Exploring minibinder mutations against a helix-turn-helix protein

The target is a helix-turn-helix protein from Enhygromyxa salina.

Target sequence: MVGDRQLATPCNVALVPTRPLHELLAWNVRRLSHVRGIPLPTLAATIGITPARLDAIFTGDFDPDLDLLNKIANALGVGVGDILADTKLN

Starting binder sequence: PSIEELLRRLEEVPDSPKSVAEAMAEVMRRIREEGDEEKAESYAQRLADILERKFKAMSAEDLIEFIKLALKSGGNEYFIRLAISMLVRKQ

This is the structural model for those sequences.
């Protein structure tokens, strides 16, 4: 579809500040947890990790692999793309 | 090195997330320095075409690693979103 090519258009080449993965995850996962009514300790239990491990993901002290990212997304009822999205764009 | 050389290097690097992310960052820095807007747009389109081919050659695990590296280096949000969309399609 046209969107893929237009996403790469020259008007969007300029660098904008981006955030490391752990900051995007902290924002998106906490927001979705709140919106969906899933407390973070419950989320951690559902995906099989401790709340401390989940917090370490948000602080950048633990680097999740793709499988864990998918488990987080599935537990929130969304896709992995939704937890990786830059929410500043709405 | 010229933007032409950097684009050729990007095309030739292995399809690994680290090599592609590093080469992409070099091209993007030089395009920002290009004073001729028409040339900058042409270079950016060529960058996009190359990156699309590189992302298609990457596994989903490679793509998430690329995304992590690009986020740390201050990569272009537009290309990061392209990589995310390709990751989703591979799953």
């Amino acid at each position: 579809m046209v969107g893929d090519r237009q996403l790469a258009t020259p008007c969007n080449v300029a660098l904008v500040p981006t955030r490391p993965l752990h900051e995007l995850l902290a924002w998106n996962v906490r927001r979705l947890s709140h919106v969906r009514g899933i407390p973070l300790p419950t989320l951690a239990a559902t995906i099989g990790i401790t709340p401390a491990r989940l917090d370490a993901i948000f602080t950048g002290d633990f680097d999740p692999d793709l499988d864990l990212l998918n488990k987080i997304a599935n537990a929130l009822g969304v896709g992995v793309g939704d937890i990786l999205a830059d929410t500043k764009l709405n | 090195p010229s933007i032409e050389e950097l684009l050729r290097r990007l095309e030739e690097v292995p399809d690994s997330p680290k090599s592609v992310a590093e080469a992409m960052a070099e091209v993007m820095r030089r395009i920002r320095e290009e004073g001729d807007e028409e040339k900058a747009e042409s270079y950016a389109q060529r960058l996009a075409d190359i990156l699309e081919r590189k992302f298609k050659a990457m596994s989903a695990e490679d793509l998430i690693e690329f995304i992590k590296l690009a986020l740390k280096s201050g990569g272009n949000e537009y290309f990061i979103r392209l990589a995310i969309s390709m990751l989703v399609r591979k799953q």

Every structure and outcome here is a computed prediction, and none has been tested in the laboratory.

1. In the starting binder, the first parent sequence, Leu71 of helix 4 rests against the target's Leu21 and Leu24, and its backbone hydrogen bonds to target Thr18. What happens with serine in place of Leu71? Prediction: A large loss, so the parent sequence stays. Serine only grazes Leu21 and the binder shifts, trading several contacts elsewhere. The likely cost is hydrophobic packing that this candidate does not adequately replace.

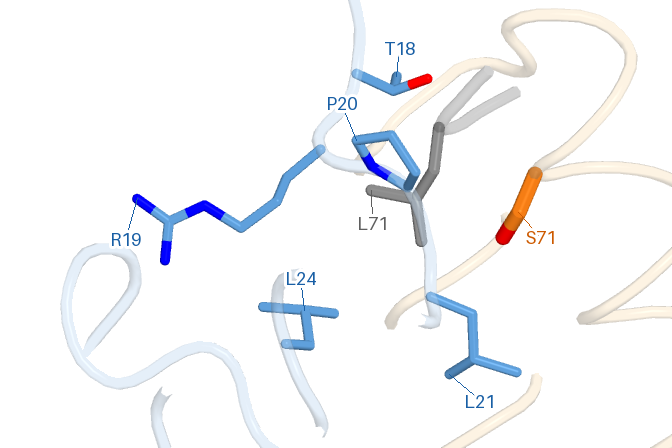
Serine in place of Leu71, with the old side chain gray, the new one orange, and target residues including Thr18, Leu21 and Leu24 blue. Only one of the repeated predictions is pictured each time, with dashes for its possible hydrogen bonds; the text counts only contacts that most of the models share.

2. The binder's Ile84, in helix 5, meets target Leu84, while its terminal Gln91 touches target Leu66 and hydrogen bonds to target Asn70. How does a candidate fare with tryptophan in place of Ile84 and serine in place of Gln91? Prediction: It ranks far lower and is dropped. No reliable binding arrangement emerges. Tryptophan may be too bulky, or serine too short to reach Asn70.

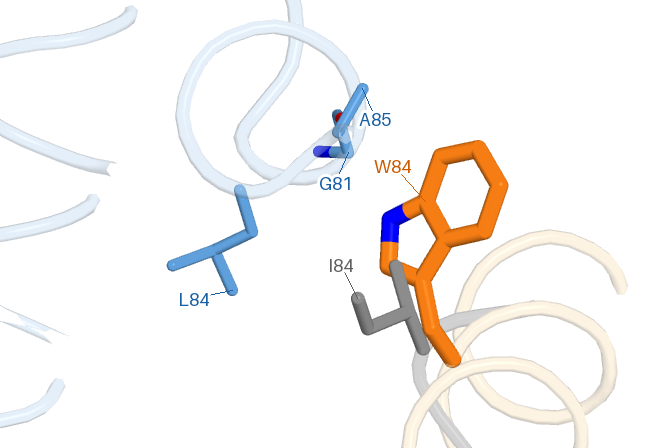
Tryptophan in place of Ile84, near the target's Gly81, Leu84 and Ala85.

3. On binder helix 4, Lys68 forms a salt bridge with target Asp63, hydrogen bonds to the backbone of target Pro64 and leans on target Leu21. What follows from leucine in place of both Lys68 and Ile84, the partner of target Leu84? Prediction: The pair is expected to reduce affinity sharply and is not kept. The binder's placement becomes uncertain. Leucine cannot make either of lysine's polar bonds, a plausible cause, though the change at 84 may contribute.

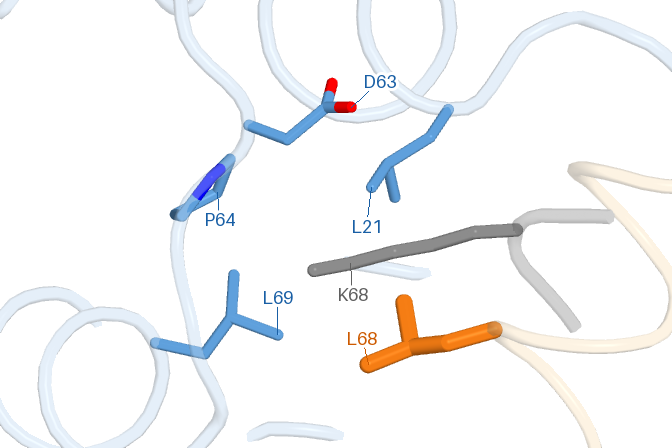
Leucine in place of Lys68, with the target's Leu21, Asp63, Pro64 and Leu69.

4. Gly75, in the binder loop between helices 4 and 5, lightly brushes the target's Leu15, Val16 and Thr18. Does glutamine in place of Gly75 make a difference? Prediction: The candidate ranks about level, and the parent sequence stands. Glutamine makes only glancing contact with Val16, so the added side chain apparently finds little to do.

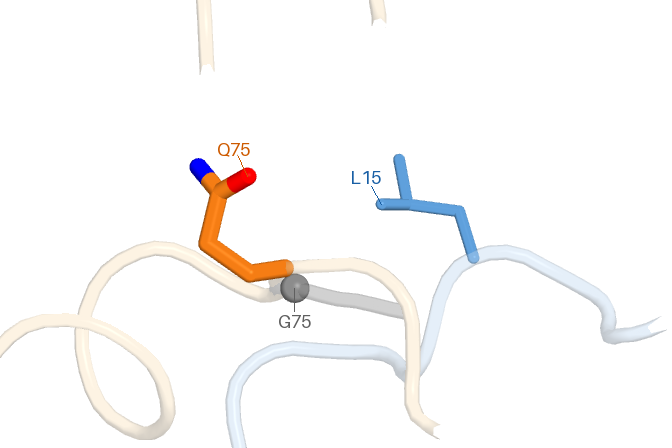
Glutamine in place of Gly75, beside the target's Leu15.

5. What about asparagine in place of Leu71, the binder residue lying against the target's Leu21 and Leu24? Prediction: This is predicted to destabilize the complex greatly, and leucine stays. There is no dependable structure to inspect. Asparagine is close to leucine in size but polar, which suggests that this parent sequence relies on hydrophobic contact here.

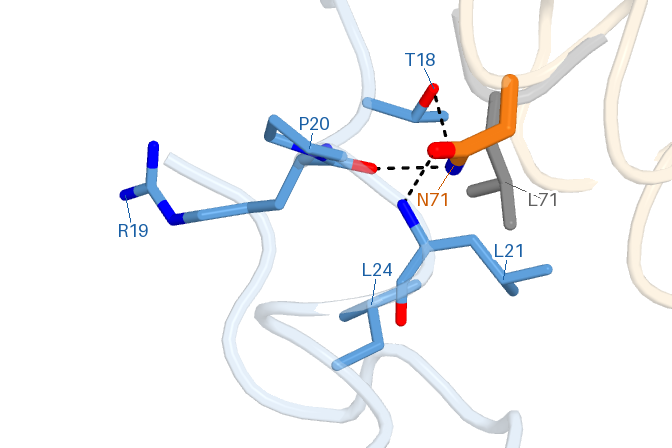
Asparagine in place of Leu71, near the target's Thr18, Leu21 and Leu24.

6. In binder helix 5, Glu77 sits near the similarly charged target Asp86, and Ile84 touches target Leu84. What comes of arginine in place of Glu77 and tyrosine in place of Ile84? Prediction: A large predicted loss, and neither is retained. The binder has no clear position on the target. Reversing the charge might ease repulsion, but any benefit could be outweighed by a poor fit of the long arginine or the aromatic ring.

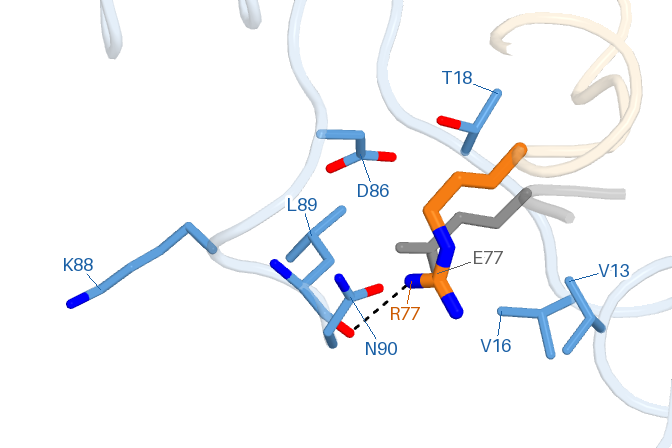
Arginine in place of Glu77, with target residues including Val16, Thr18, Asp86 and Lys88.

7. The binder's loop residue Asn76 hydrogen bonds to the backbone of the target's Asn12 and Val13 and lies against Val13. What does alanine in place of Asn76 do? Prediction: It is expected to enhance affinity, and this candidate becomes the parent sequence. Alanine gives up those bonds and skims the target's Ala14, Leu15, Val16 and Thr18, while binder Leu71 gains packing against Thr18. A small side chain may let the loop settle better along this stretch of the target.

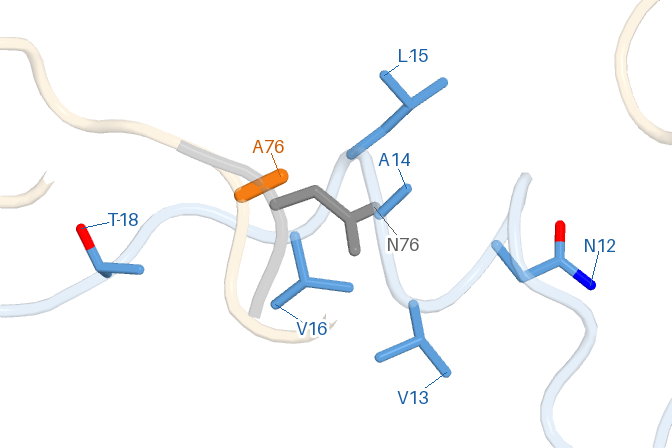
Alanine in place of Asn76, alongside target residues Asn12 through Val16 and Thr18.

8. Binder Leu71 now contacts the target's Thr18, Leu21 and Leu24, while Val88 in binder helix 5 just reaches the target's Val80 and Gly81. How do serine in place of Leu71 and aspartate in place of Val88 perform? Prediction: They are expected to hurt badly and are discarded. No trustworthy complex is modelled. Serine removes nonpolar surface, and aspartate may bring a charge too near a nonpolar patch.

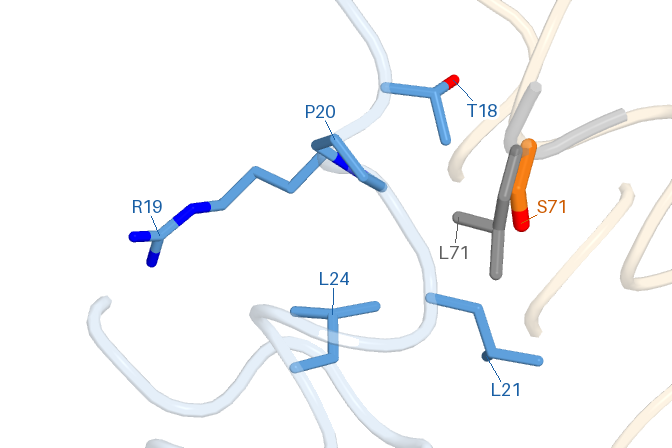
Serine in place of Leu71, shown with target residues Thr18 through Leu21 and Leu24.

9. Glu41, in binder helix 3, has only faint contact with the target's Thr9 and Cys11. What if proline in place of Glu41 accompanies threonine in place of Leu71, the neighbor of target Leu21 and Leu24? Prediction: The candidate ranks much lower and is set aside. Thr71 touches target Pro20 and Leu21 and hydrogen bonds to the Leu21 backbone, but no longer packs against Thr18 or Leu24. Pro41 grazes Cys11, and binder Arg32 loses its packing with target Leu15. The new bond may not repay these losses, and proline may also strain its helix.

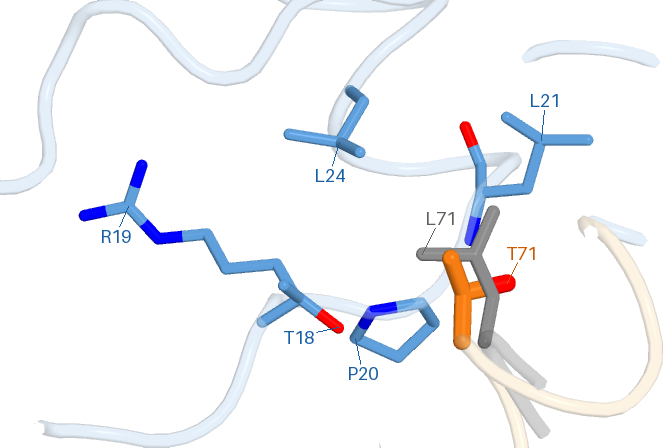
Threonine in place of Leu71, near the target's Thr18, Pro20, Leu21 and Leu24.

10. In binder helix 5, Phe79 brushes target Ala14, and Val88 skims the target's Val80 and Gly81. What is the effect of tyrosine in place of Phe79 and leucine in place of Val88? Prediction: A steep predicted loss leaves the parent sequence unchanged. The docking is uncertain, and the sparse original contacts do not explain why such conservative mutations cost so much.

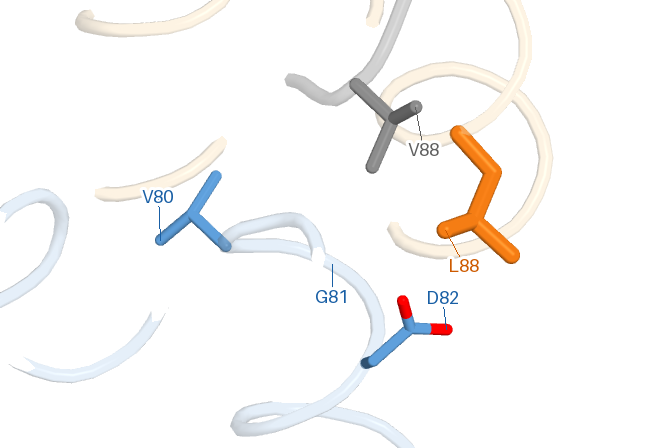
Leucine in place of Val88, beside the target's Val80, Gly81 and Asp82.

11. Neither Ala70 in binder helix 4 nor Arg81 in helix 5 touches the target consistently. Do lysine in place of Ala70 and tryptophan in place of Arg81 matter? Prediction: They are predicted to destabilize the complex severely and are left behind. No convincing binding mode appears. Contacts offer no explanation, although larger side chains could disturb the binder's own fold.

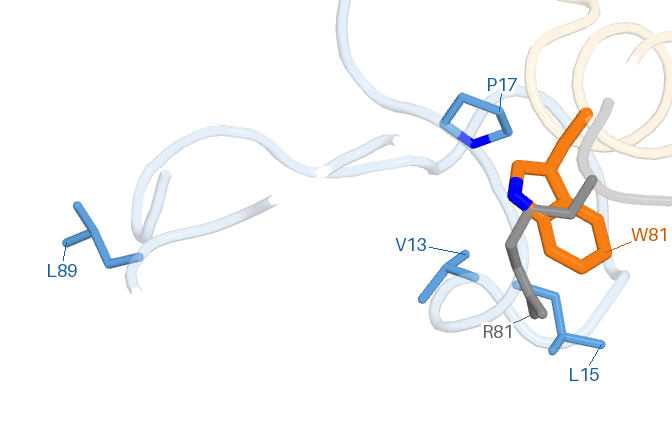
Tryptophan in place of Arg81, with the target's Val13, Leu15, Pro17 and Leu89.

12. The backbone of binder Gly75 now hydrogen bonds with target Thr18, and Tyr78 in binder helix 5 rests on target Ala14. Where does a candidate land with alanine in place of Gly75 and glutamine in place of Tyr78? Prediction: It ranks higher, and both mutations join the parent sequence. Both positions keep their contacts. Binder Ile31 gains packing with target Leu15, binder Arg32 swaps packing on Leu15 for a hydrogen bond to its backbone, and binder Ile84 reaches target Gly81. Alanine may steady the loop, but the two mutations' effects cannot be separated.

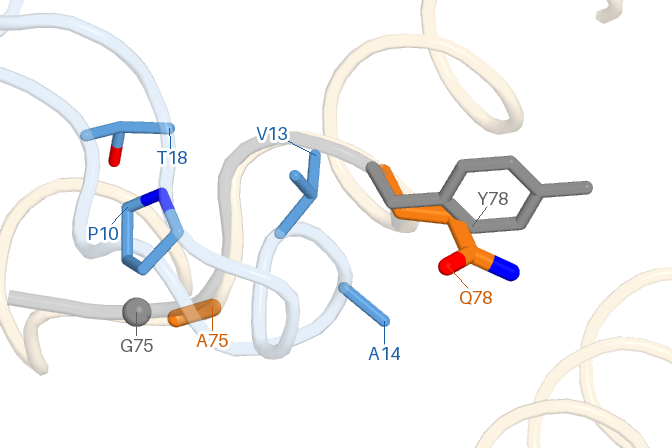
Alanine in place of Gly75 and glutamine in place of Tyr78, with the target's Pro10, Val13, Ala14 and Thr18.

13. Binder Glu77, still near target Asp86, now pairs backbone to backbone with target Val16 and touches target Thr18. Binder Leu71 covers the target's Thr18, Leu21 and Leu24. What results from isoleucine in place of Leu71 and lysine in place of Glu77? Prediction: Affinity is expected to fall sharply, so neither is adopted. Neither new residue holds a lasting contact with the target. Isoleucine's different branching, the reversed charge, or both may unseat this region.

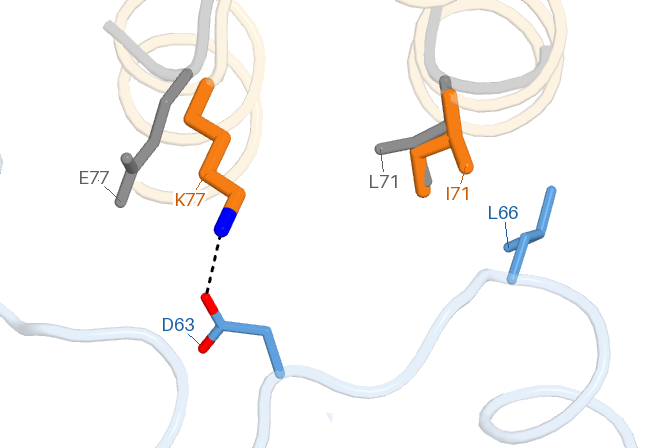
Lysine in place of Glu77 and isoleucine in place of Leu71, with the old binder laid onto the new pose and the target's Asp63 and Leu66 drawn.

14. Ala40 of binder helix 3 lightly touches the target's Asn12 and Leu15, while binder Lys68 bonds to the target's Asp63 and Pro64. How about lysine in place of Ala40 and leucine in place of Lys68? Prediction: The pair is expected to hurt greatly and is not carried forward. Lys40 lies against Leu15, Leu68 meets the target's Leu21 and Leu69, and packing elsewhere is reshuffled. The new nonpolar contacts seem a poor substitute for the salt bridge and hydrogen bond, though Lys40 may share the blame.

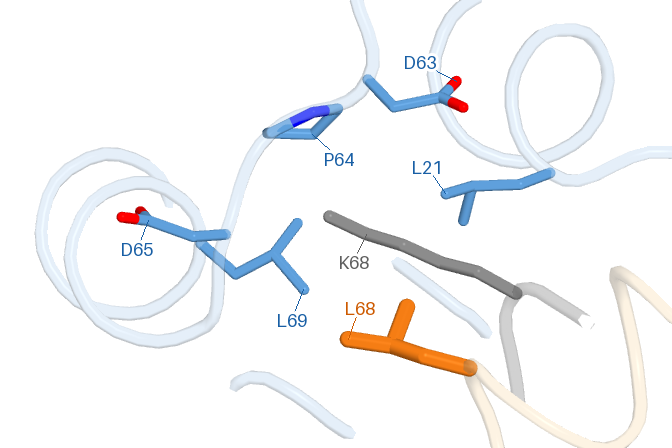
Leucine in place of Lys68, among target residues including Leu21, Asp63, Pro64 and Leu69.

15. Glu37 in binder helix 3 sits against target Cys11. What happens with arginine in place of Glu37 and tyrosine in place of Lys68, the salt bridge partner of target Asp63? Prediction: The candidate ranks lower, and the parent sequence holds. The binder shifts, and Arg37 finds no regular partner. Tyrosine keeps a hydrogen bond to the target's Pro64 backbone and lies along its Asp65, Leu66 and Leu69, which may partly offset the missing salt bridge.

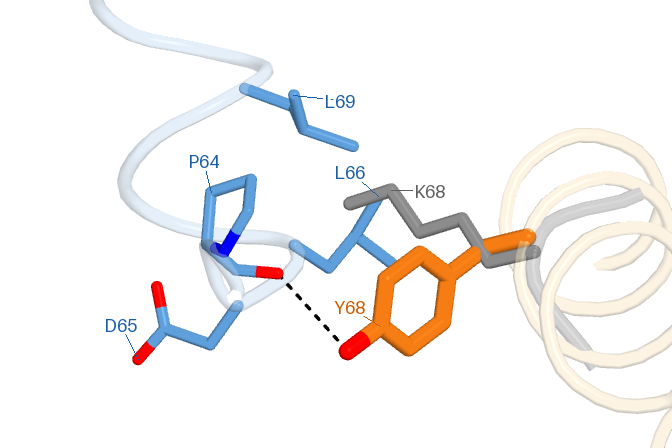
Tyrosine in place of Lys68, with the old binder laid onto the new pose near the target's Pro64, Asp65, Leu66 and Leu69.

16. Binder Ala40 remains at the edge of target Asn12 and Leu15, and binder Lys68 still reaches target Asp63 and Pro64. What do glutamate in place of Ala40 and asparagine in place of Lys68 bring? Prediction: A large predicted loss, and both are dropped. The complex cannot be modelled with assurance. Asparagine is polar but short and neutral, so it probably cannot stand in for lysine. The glutamate's part is unknown.

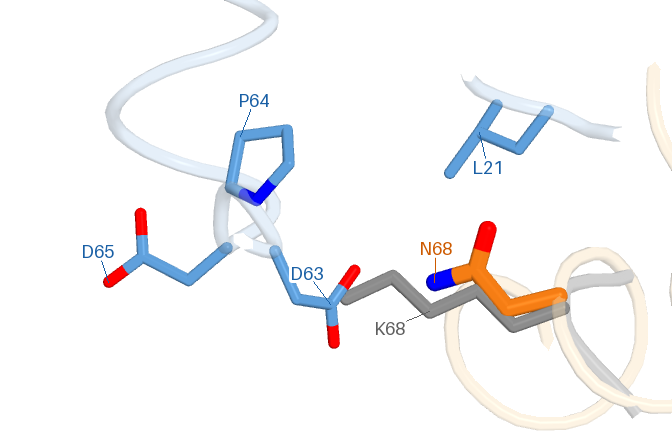
Asparagine in place of Lys68, laid onto the earlier design's pose with the target's Leu21, Asp63, Pro64 and Asp65.

17. Ile64 in binder helix 4 contacts target Leu69, and binder Ala75 bonds through its backbone to target Thr18. How does the complex respond to lysine in place of Ile64 and leucine in place of Ala75? Prediction: It is predicted to be far less stable, and the candidate is rejected. The binder's position is unresolved. Lysine may bury a charge against a hydrophobic surface, and leucine may crowd the loop.

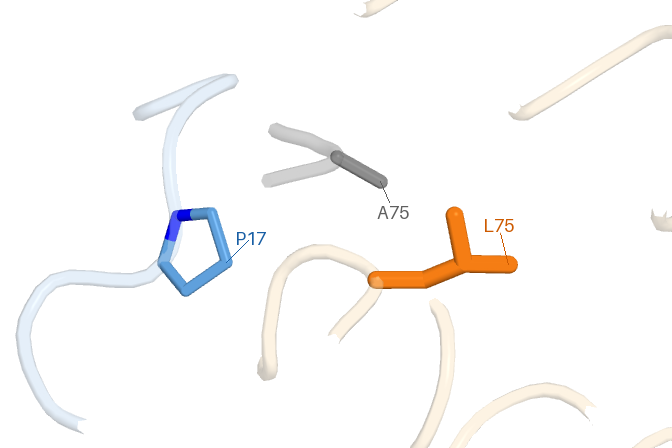
Leucine in place of Ala75, beside the target's Pro17.

18. Along binder helix 4, Ile64 touches target Leu69, and Leu71 touches the target's Thr18, Leu21 and Leu24. What comes of leucine in place of Ile64 and serine in place of Leu71? Prediction: A predicted gain makes this the parent sequence. Leu64 spreads across the target's Asp65, Leu66 and Leu69, while Ser71 only brushes its Thr18, Arg19 and Leu21. Binder Ile67 takes over from Lys68 in packing against Leu21, and binder Arg32 and Glu77 gain packing with target Leu15 and Val16, respectively. Since serine alone is expected to hurt the starting binder, Leu64 plausibly compensates, although the mutations adopted in between may also matter.

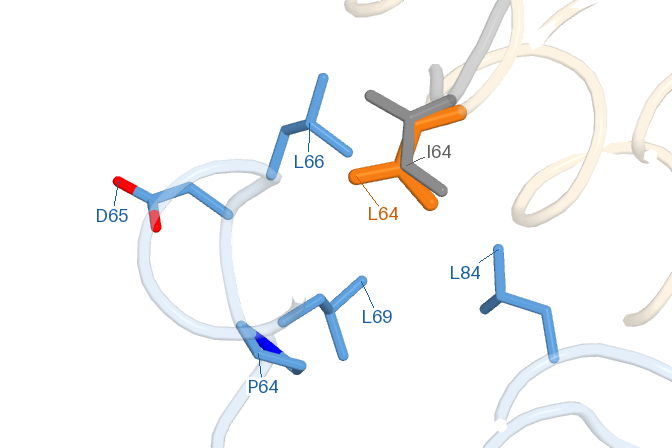
Leucine in place of Ile64, with target residues including Asp65, Leu66 and Leu69.

19. The binder's Ala76 now nestles against target Leu15, and its Ile84 against target Leu84. What is the result of asparagine in place of Ala76 and leucine in place of Ile84? Prediction: They are expected to reduce affinity and are not kept. Asn76 hydrogen bonds to the backbone of target Ala14, and the new leucine touches the target's Gly81 and Leu84. However, the binder moves, and its Ile31 and Arg32 let go of Leu15, which probably outweighs the added contacts.

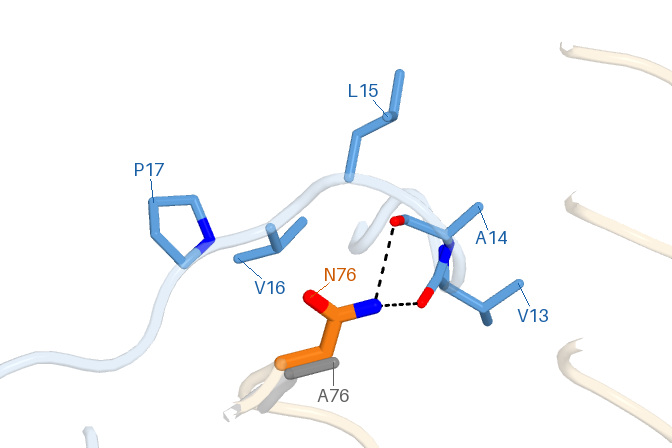
Asparagine in place of Ala76, along target residues Val13 through Pro17.

Candidate 18 is the best overall, ranking far higher than the start, with a confidently predicted interface. It carries leucine in place of Ile64, serine in place of Leu71, alanine in place of both Gly75 and Asn76, and glutamine in place of Tyr78.

Final binder sequence: PSIEELLRRLEEVPDSPKSVAEAMAEVMRRIREEGDEEKAESYAQRLADILERKFKAMSAEDLLEFIKLASKSGAAEQFIRLAISMLVRKQ

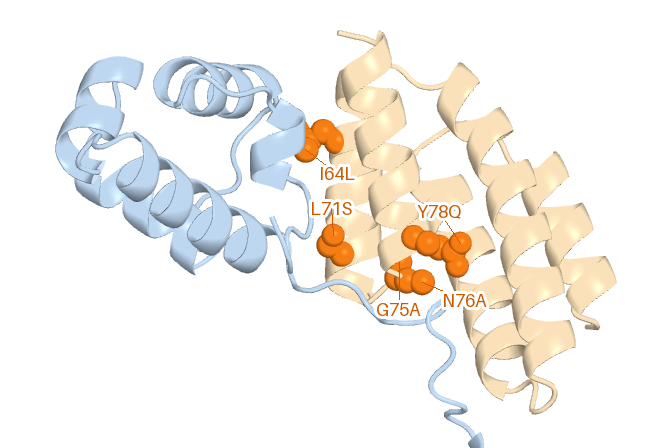
The whole final complex, with the target pale blue, the binder pale orange and side chains that differ from the start as orange spheres.

The predictions favor a binder that covers the target's helical leucines with aliphatic side chains: Leu64 on target Leu66 and Leu69, Ile67 on target Leu21, Ile84 on target Leu84, and Leu87 on target Leu66. Beside them, they favor a long, positive side chain at binder position 68 to reach the target's Asp63 and Pro64 backbone. Every candidate lacking that lysine ranks lower, though each carries another mutation too.

Along the target loop from Ala14 to Thr18, the predictions favor hydrogen bonds to the backbone, supplied by binder Arg32, Ala75, Glu77 and Gln78, with binder Ile31 and a small Ala76 against target Leu15. They disfavor a polar residue at binder position 71 unless other packing appears to compensate. On the evidence of paired mutations only, they also disfavor a charge at binder position 64, a positive residue at 77 and an aromatic ring at 84.